The starting design was a 64-residue minibinder directed at a C-type lectin domain-containing protein from Otomorpha. The target sequence may represent just one domain of that protein.

Target: RNQHKTTLEKLSRLNHSTGCAIHWIHSGGKCYYYSTVKMNWTQSRDHCVTLGGHLVIINSKAEQDFVTSNVEETHWIGLNDVDTEGHWVWVNNQPVNNSVEFWMKRENETSEPDNWTKFHPDGEDCAGLGHPGAETDFWMDAYCFEEKRFVCEAAAAV

Starting design: SEEDERILEFYFPIAEILLDMLETMKLSPEEREEIENKAFYALSILQYYLRRREEEERREKEQQ

Here is the predicted structure of the unmutated complex.
């Protein structure tokens, strides 16, 4: 109805006034894009760049909480150990901050990332939010050629 | 779909309430940010499902 259209227009204008492009969601001075299509990790990384951003880099618990509140299935994030097995870095080449890590933990299993070789014996691993059939509140490693949705991030324009 | 319409009917009133709070309440910067985040999330959901509805309608029209 007309009220629904007015509500959408007001919210879109408010979101745009935060310095984010249409279809990007503002939070904490950054803009986030949640894809509607699935791509492998490398395609996702490159697609975020074509949109003017990069795969999401999670620097705080507040950011992790916000990003995960908007997903119901696995999404790629900007974390990988492709260059050096066991050495996880963000797409900006910074290492993971040990005090800001959200790897999945299970009581009867090794904490993620475990680089379990039964799926990826060469250790080519990328990270996403959650696991199919599991909660999406944490990071999980996955085979980089798997197709998943992804989250891009960009700085908000002032 | 019927599930898509249920989602839209659920989130429109929520978005309207959050927008009204932003327009009428005296909010600290922290309170405003929290409400804005929830409102922007609702917007993202609404935009996604409305876009799906438009694409489905376009596909049906092309089959005519």
């Amino acid at each position: 109805r007309n009220q629904h259209k007015t509500t959408l227009e007001k919210l879109s204008r408010l979101n745009h006034s935060t310095g984010c492009a249409i279809h990007w969601i503002h939070s904490g001075g950054k803009c986030y894009y949640y894809s509607t299509v699935k791509m492998n990790w490398t395609q996702s990384r490159d697609h975020c760049v074509t949109l003017g951003g990069h795969l999401v880099i999670i620097n705080s618990k507040a950011e992790q909480d916000f990003v995960t509140s908007n997903v119901e299935e696995t999404h790629w994030i900007g974390l990988n150990d492709v260059d050096t097995e066991g050495h996880w870095v963000w797409v900006n080449n910074q290492p993971v901050n040990n005090s800001v890590e959200f790897w999945m933990k299970r009581e009867n299993e090794t904490s993620e990332p475990d680089n379990w070789t039964k799926f990826h014996p060469d250790g080519e691993d990328c990270a996403g939010l959650g696991h199919p059939g599991a909660e999406t509140d944490f990071w999980m490693d996955a085979y980089c050629f798997e197709e998943k949705r992804f989250v891009c991030e960009a700085a908000a324009a002032v | 779909s019927e599930e898509d319409e249920r989602i839209l009917e659920f989130y429109f009133p929520i978005a309207e309430i959050l927008l009204d709070m932003l327009e009428t309440m005296k909010l600290s910067p922290e309170e405003r940010e929290e409400i804005e985040n929830k409102a922007f999330y609702a917007l993202s959901i609404l935009q996604y499902y409305l876009r799906r509805r438009e694409e489905e309608e376009r596909r049906e029209k092309e089959q005519q």

The binder's first helix lay along the target's N-terminal helix, from Gln3 to Leu11. Its second helix met that same target helix and extended across a neighbouring target surface formed by Ile25, His26, Phe66, Ser69 and Asn70. All structures and binding outcomes here were computed, not measured. Each variant was compared with its parent, the best design up to that point.

## Variant 1: F12H

The predicted outcome of F12H was a loss. In the binder's first helix, Phe12 had rested against target His4 and Leu8. With histidine, no reliable complex emerged, suggesting that a smaller, more polar ring covered this patch poorly.

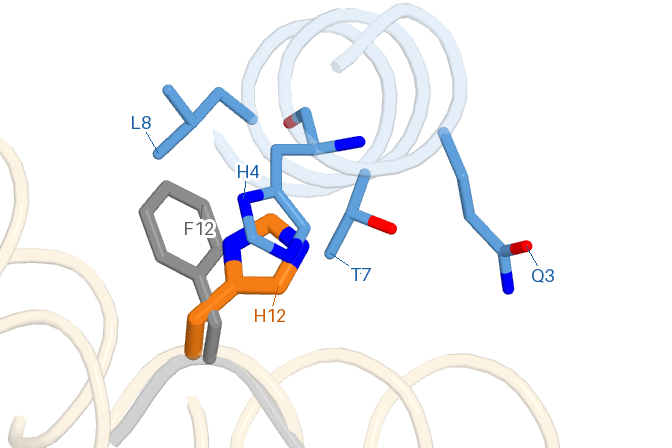
F12H laid onto the parent's pose near target His4, Thr7 and Leu8, with the old side chain gray, the new one orange and target residues blue. The close-ups each come from a single predicted structure, whose polar contacts are dashed; the discussion ignores those that don't recur across predictions.

## Variant 2: E16L+E23D

With E16L+E23D, modelled affinity fell. Binder Glu16 had touched target Gln3 and Thr7, while binder Glu23 formed a salt bridge with target Lys10. The variant could not be placed confidently. Leucine may have suited its polar neighbours badly, or the shorter aspartate may have fallen short of the lysine.

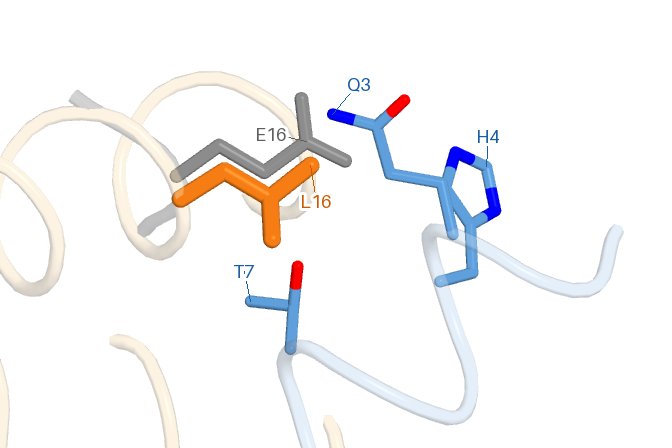
E16L laid onto the parent's pose beside target Gln3, His4 and Thr7.

## Variant 3: M25A+S44A

Taking on M25A+S44A was expected to impair binding. The binder's loop residue Met25 had made no lasting target contact, whereas Ser44, in its second helix, lay against target Ile25. Trimming the serine was the more direct suspect, but the uncertain pose left the cause open.

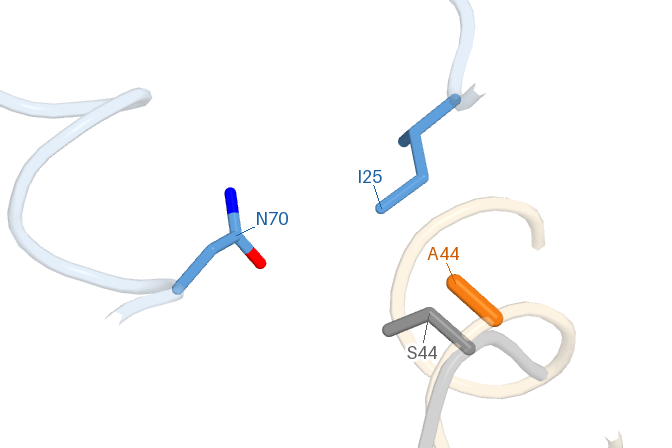
S44A beside target Ile25 and Asn70.

## Variant 4: E16D+N37D

E16D+N37D seemed to help predicted binding, and both changes were kept. Where glutamate had only packed, binder Asp16 hydrogen-bonded to target Gln3 and Thr7, perhaps because its shorter chain positioned the carboxylate better. Binder Asp37 gave up the asparagine's contact with target Phe66. Elsewhere, binder Phe12 and Glu36 picked up target Thr7 and Leu14, respectively. Neither change could be credited alone.

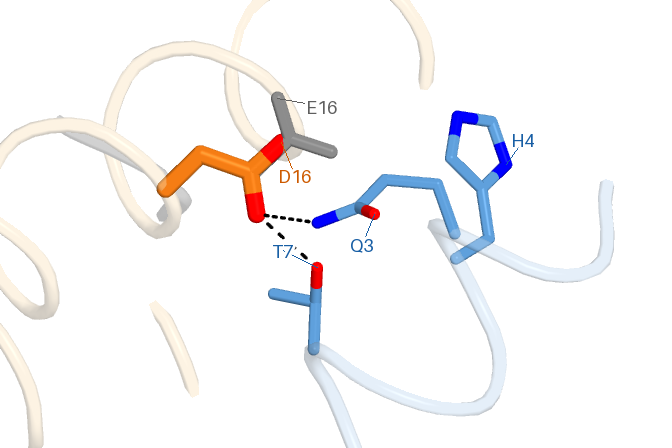
E16D beside target Gln3, His4 and Thr7.

## Variant 5: D16S+L19Y

Against the new parent, D16S+L19Y was a computed loss. Binder Asp16 had supplied hydrogen bonds, and binder Leu19 had nestled among target Thr7, Lys10 and Leu11. No dependable pose remained. Serine may have lacked the reach for those bonds, or tyrosine may have crowded the helices.

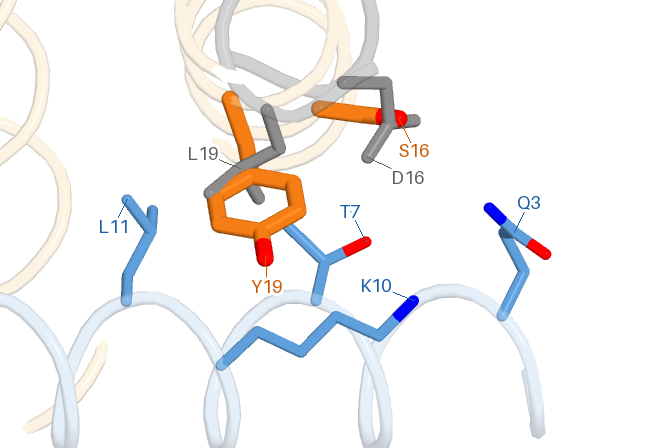
L19Y and D16S with target Gln3, Thr7, Lys10 and Leu11.

## Variant 6: F40N+Y48K

As a result of F40N+Y48K, predicted affinity dropped sharply. Binder Phe40 had covered target Leu14, Asn15, Thr18 and His26, while binder Tyr48 only grazed the target. Although the new arrangement was uncertain, replacing a well-packed ring with a small amide seemed the likelier cause.

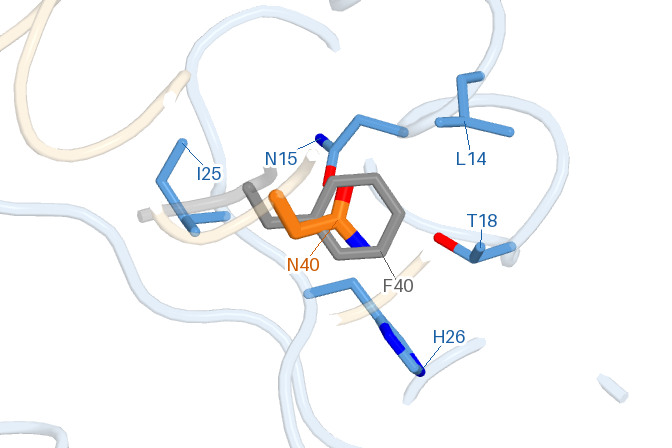
F40N among target Leu14, Asn15, Thr18, Ile25 and His26.

## Variant 7: F12H+A39F

A binder carrying F12H+A39F was expected to engage far less well. It had no convincing pose. Histidine again displaced the binder ring lying on target His4, Thr7 and Leu8. Binder Ala39 had just brushed target Leu11, and a bulky phenylalanine there may have added crowding.

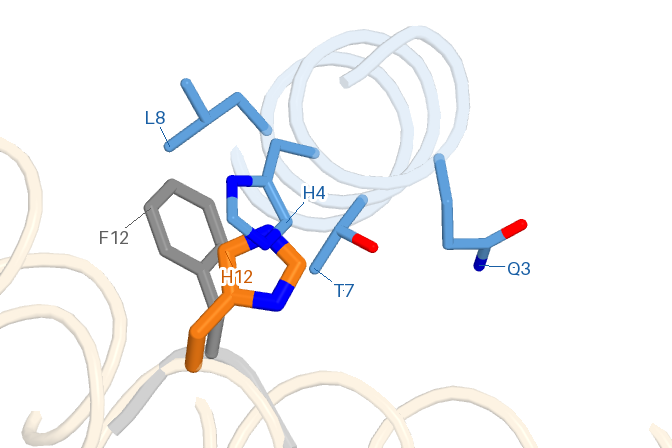
F12H laid onto the parent's pose near target His4, Thr7 and Leu8.

## Variant 8: E23Q+F40H

E23Q+F40H appeared to hurt modelled binding badly. Glutamine removed the charge that had paired with target Lys10, and histidine put a polar ring where binder Phe40 had covered target Leu14. Either could explain why no trustworthy complex was found.

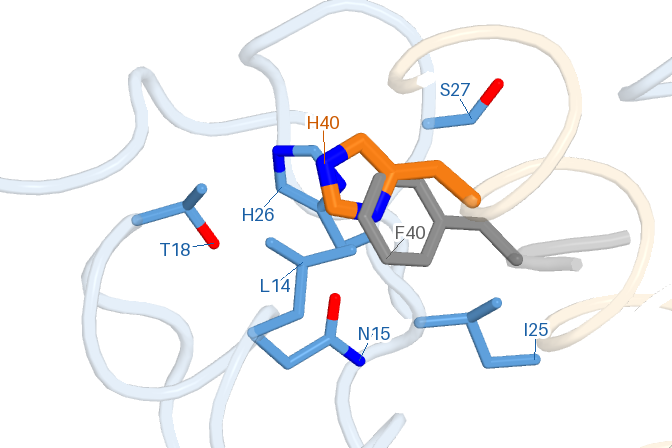
F40H among target Leu14, Asn15, Thr18 and His26.

## Variant 9: F12Y+Y48K

The predicted outcome of F12Y+Y48K was a gain, making this the parent. Binder Tyr12 preserved the packing on target His4, Thr7 and Leu8. Binder Lys48 formed a salt bridge with target Glu72, which tyrosine had scarcely reached. This may have offset two lost contacts, the hydrogen bond from binder Tyr49 to target Glu72 and the packing of binder Arg51 on target Thr36. The result also pointed to F40N as the problem in variant 6.

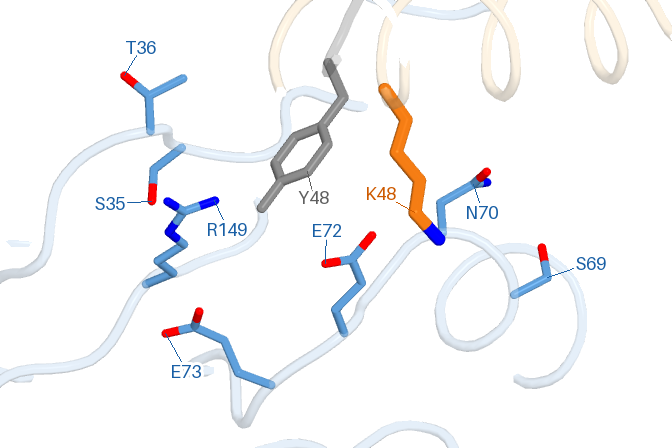
Y48K near target Ser69, Asn70, Glu72, Glu73 and Arg149.

## Variant 10: S44P+E55H

With S44P+E55H, computed affinity fell steeply. Binder Ser44 had contacted target Ile25, whereas binder Glu55 hardly met target Arg149. The variant's placement was unresolved. Proline lacks a backbone amide hydrogen and plausibly distorted the second helix within the interface.

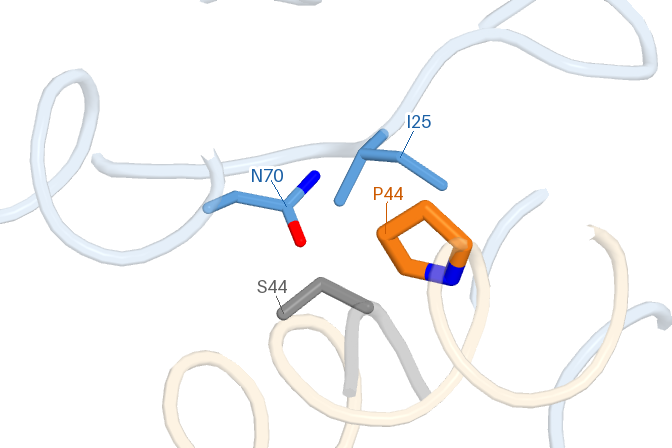
S44P beside target Ile25 and Asn70.

## Variant 11: F40I+I45M

Adopting F40I+I45M was expected to enhance binding, and both changes were carried forward. Binder Ile40 retained target Leu14, Asn15 and His26, though not Thr18, so a nonpolar side chain apparently sufficed without a ring. Binder Met45 reached target Ser69, where isoleucine had made no steady contact, and binder Tyr41 gained target Phe66. The two contributions could not be separated.

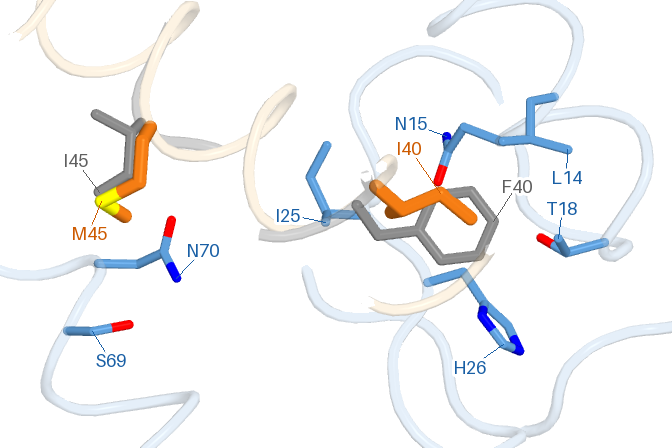
F40I and I45M with target Leu14, Asn15, His26 and Ser69.

## Variant 12: E23K+A39G

E23K+A39G seemed to do great harm to predicted binding. Binder Lys23 lost the salt bridge and brought a like charge near target Lys10. Binder Gly39, like the alanine before it, made little contact, but may have loosened the helix. Binder Met45 also left target Ser69, and new packing of binder Leu22 on target Leu14 evidently did not compensate.

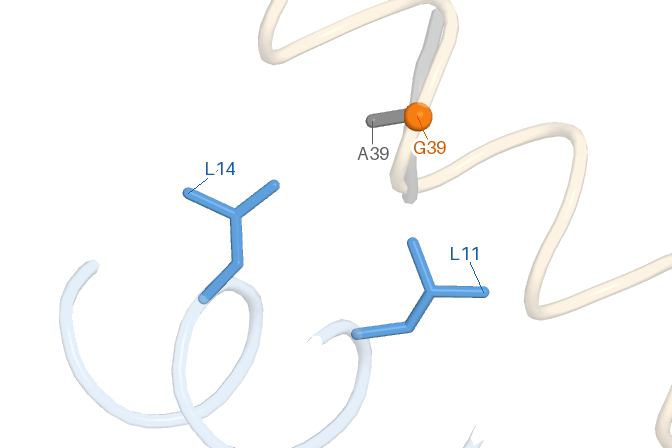
A39G beside target Leu11 and Leu14.

## Variant 13: S44L

S44L was a computed gain and was kept. Binder Ser44 had touched target Ile25 and hydrogen-bonded to target Asn70. Leucine packed against both and reached target Phe66, probably filling a largely hydrophobic hollow. Binder Leu22 gained target Leu14 and binder Arg51 hydrogen-bonded to target Asn70, although binder Lys48 lost its salt bridge.

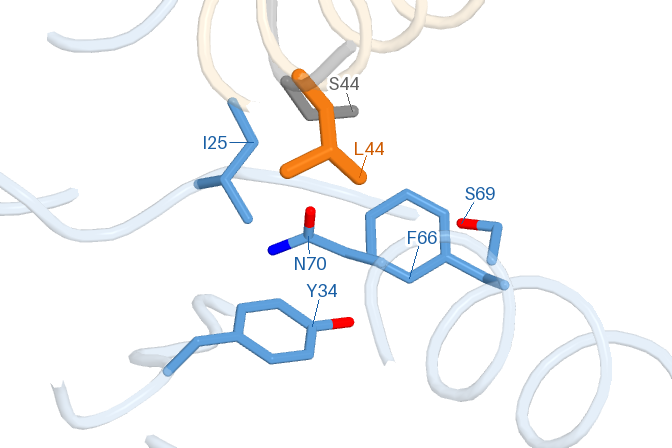
S44L among target Ile25, Phe66 and Asn70.

## Variant 14: Y41F+L50I

As a result of Y41F+L50I, predicted affinity rose, giving a new parent. Binder Phe41 still lay on target Phe66 and Ser69, and binder Ile50 on target Leu8. These unchanged contacts did not explain the improvement.

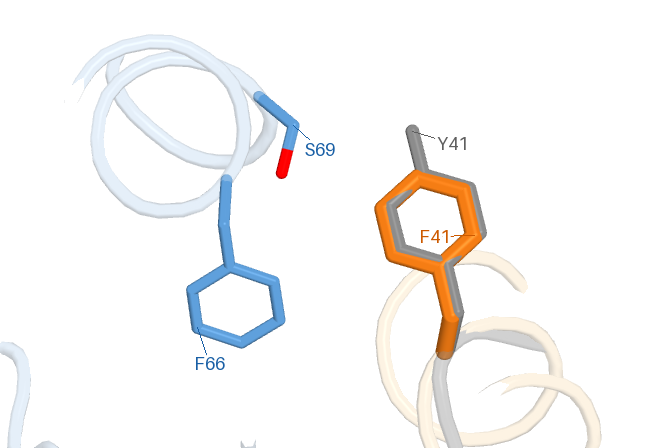
Y41F beside target Phe66 and Ser69.

## Variant 15: D37S

Introducing D37S was expected to weaken engagement. In this parent, binder Asp37 hydrogen-bonded to the backbone of target Gly28, in a loop. Serine made no persistent contact, probably being too short, and a hydrogen bond gained between binder Asp16 and target Gln3 did not make up the difference.

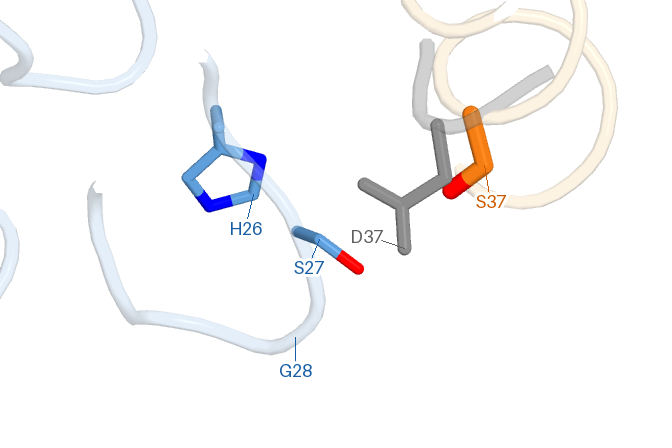
D37S near target His26, Ser27 and Gly28.

## Variant 16: L44A

L44A appeared to hurt modelled binding severely. Alanine lost target Phe66 and only skimmed target Ile25 and Asn70. Binder Asp37, Ile40 and Met45 also lost their respective contacts with target Gly28, Ile25 and Ser69. This single change suggested that leucine's bulk seated the surrounding stretch of helix.

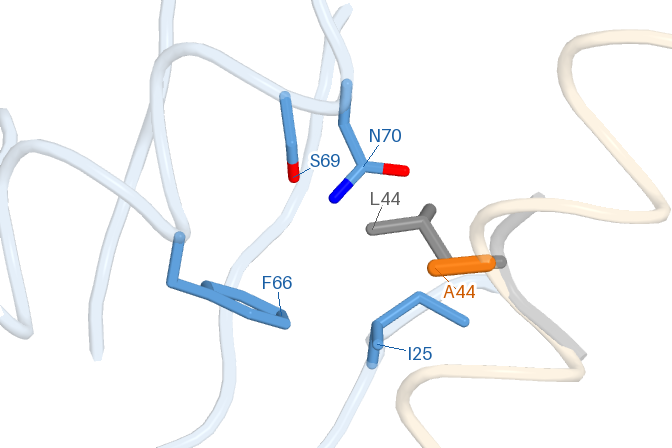
L44A among target Ile25, Phe66, Ser69 and Asn70.

## Variant 17: E23H+F41W

The predicted outcome of E23H+F41W was a large loss. Histidine removed the acidic partner of target Lys10, while tryptophan may have been too big for the place binder Phe41 held on target Phe66 and Ser69. Without a reliable pose, neither explanation could be preferred.

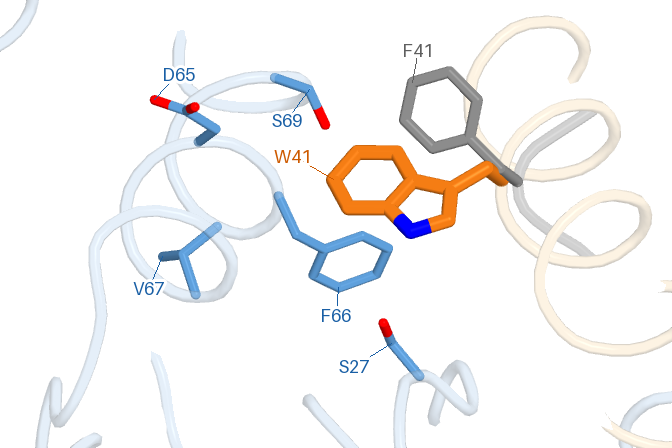
F41W laid onto the parent's pose near target Ser27, Phe66 and Ser69.

## Variant 18: A39Y+L43T

With A39Y+L43T, computed affinity declined greatly. Binder Ala39 had lightly touched target Leu11 and Leu14, and binder Leu43 had bridged target Leu11, Asn15 and Ile25. No clear binding mode survived. Tyrosine may have overfilled one site, or the smaller, polar threonine underfilled the other.

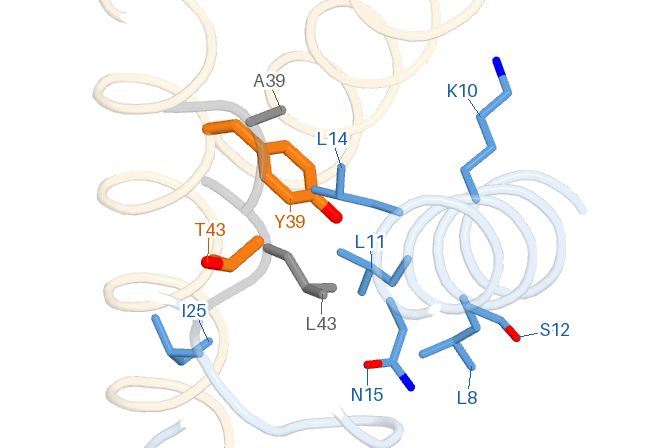
L43T and A39Y with target Leu11, Leu14, Asn15 and Ile25.

## Variant 19: E23T+L44K

Taking on E23T+L44K was expected to impair binding greatly. Binder Thr23 lost the salt bridge to target Lys10. Binder Lys44 kept leucine's partners and added hydrogen bonds to target Tyr34, Ser69 and the Phe66 backbone. Binder Lys48 traded its bond to the target Ser69 backbone for a salt bridge with target Glu72, while binder Asp37 and Met45 lost contacts. The added polar bonds may not have repaid these losses and the cost of burying a charge.

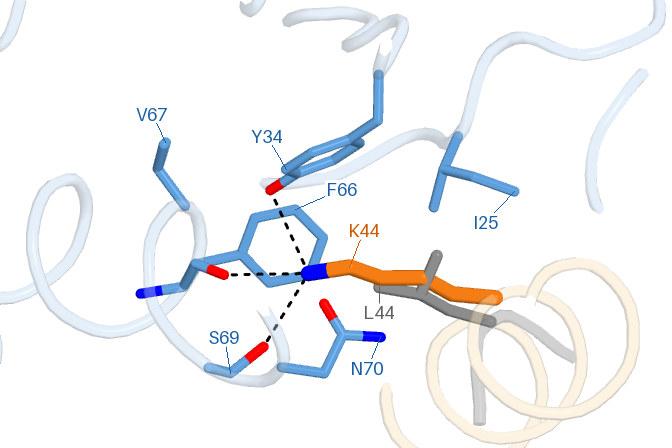
L44K among target Ile25, Tyr34, Phe66, Ser69 and Asn70.

## The resulting design

Variant 14 was the best overall, with a confidently modelled interface and far better predicted binding than the start. It carried F12Y+E16D+N37D+F40I+Y41F+S44L+I45M+Y48K+L50I.

Final design: SEEDERILEFYYPIADILLDMLETMKLSPEEREEIEDKAIFALLMLQKYIRRREEEERREKEQQ

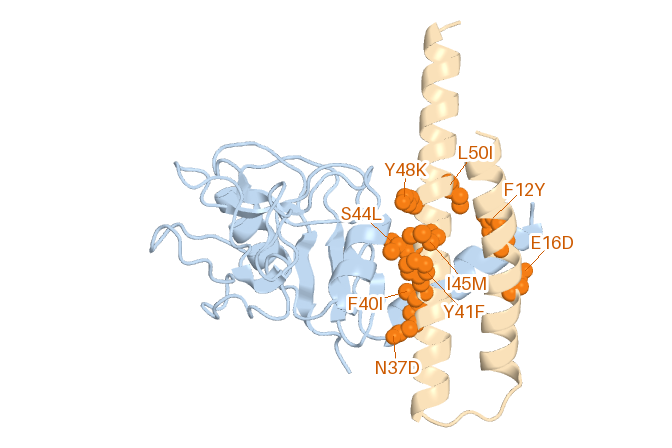
The final complex, with the target pale blue, the binder pale orange and side chains that differ from the start as orange spheres.

The predictions favored a closely fitted hydrophobic core. The clearest case was binder Leu44 against target Ile25, Phe66 and Asn70, where single changes showed leucine outperforming serine and alanine. Around it, the favored binder had nonpolar Ile40, Phe41, Leu43 and Met45, while its Tyr12, Leu19, Leu46 and Ile50 covered the target's N-terminal helix. Binder position 12 accepted either phenylalanine or tyrosine.

At the rim, the predictions favored binder Asp16 facing target Thr7, binder Glu23 facing target Lys10, binder Asp37 facing the target Gly28 backbone, and the binder's basic Lys48 and Arg52 near target Glu72. Every replacement of binder Glu23 fared worse, though none was tested alone.

Single changes also argued against histidine at binder position 12 and serine at 37. Paired changes, less conclusively, argued against polar residues at 40 or 43, larger rings at 19 or 41, glycine or aromatics at 39, and proline or lysine at 44.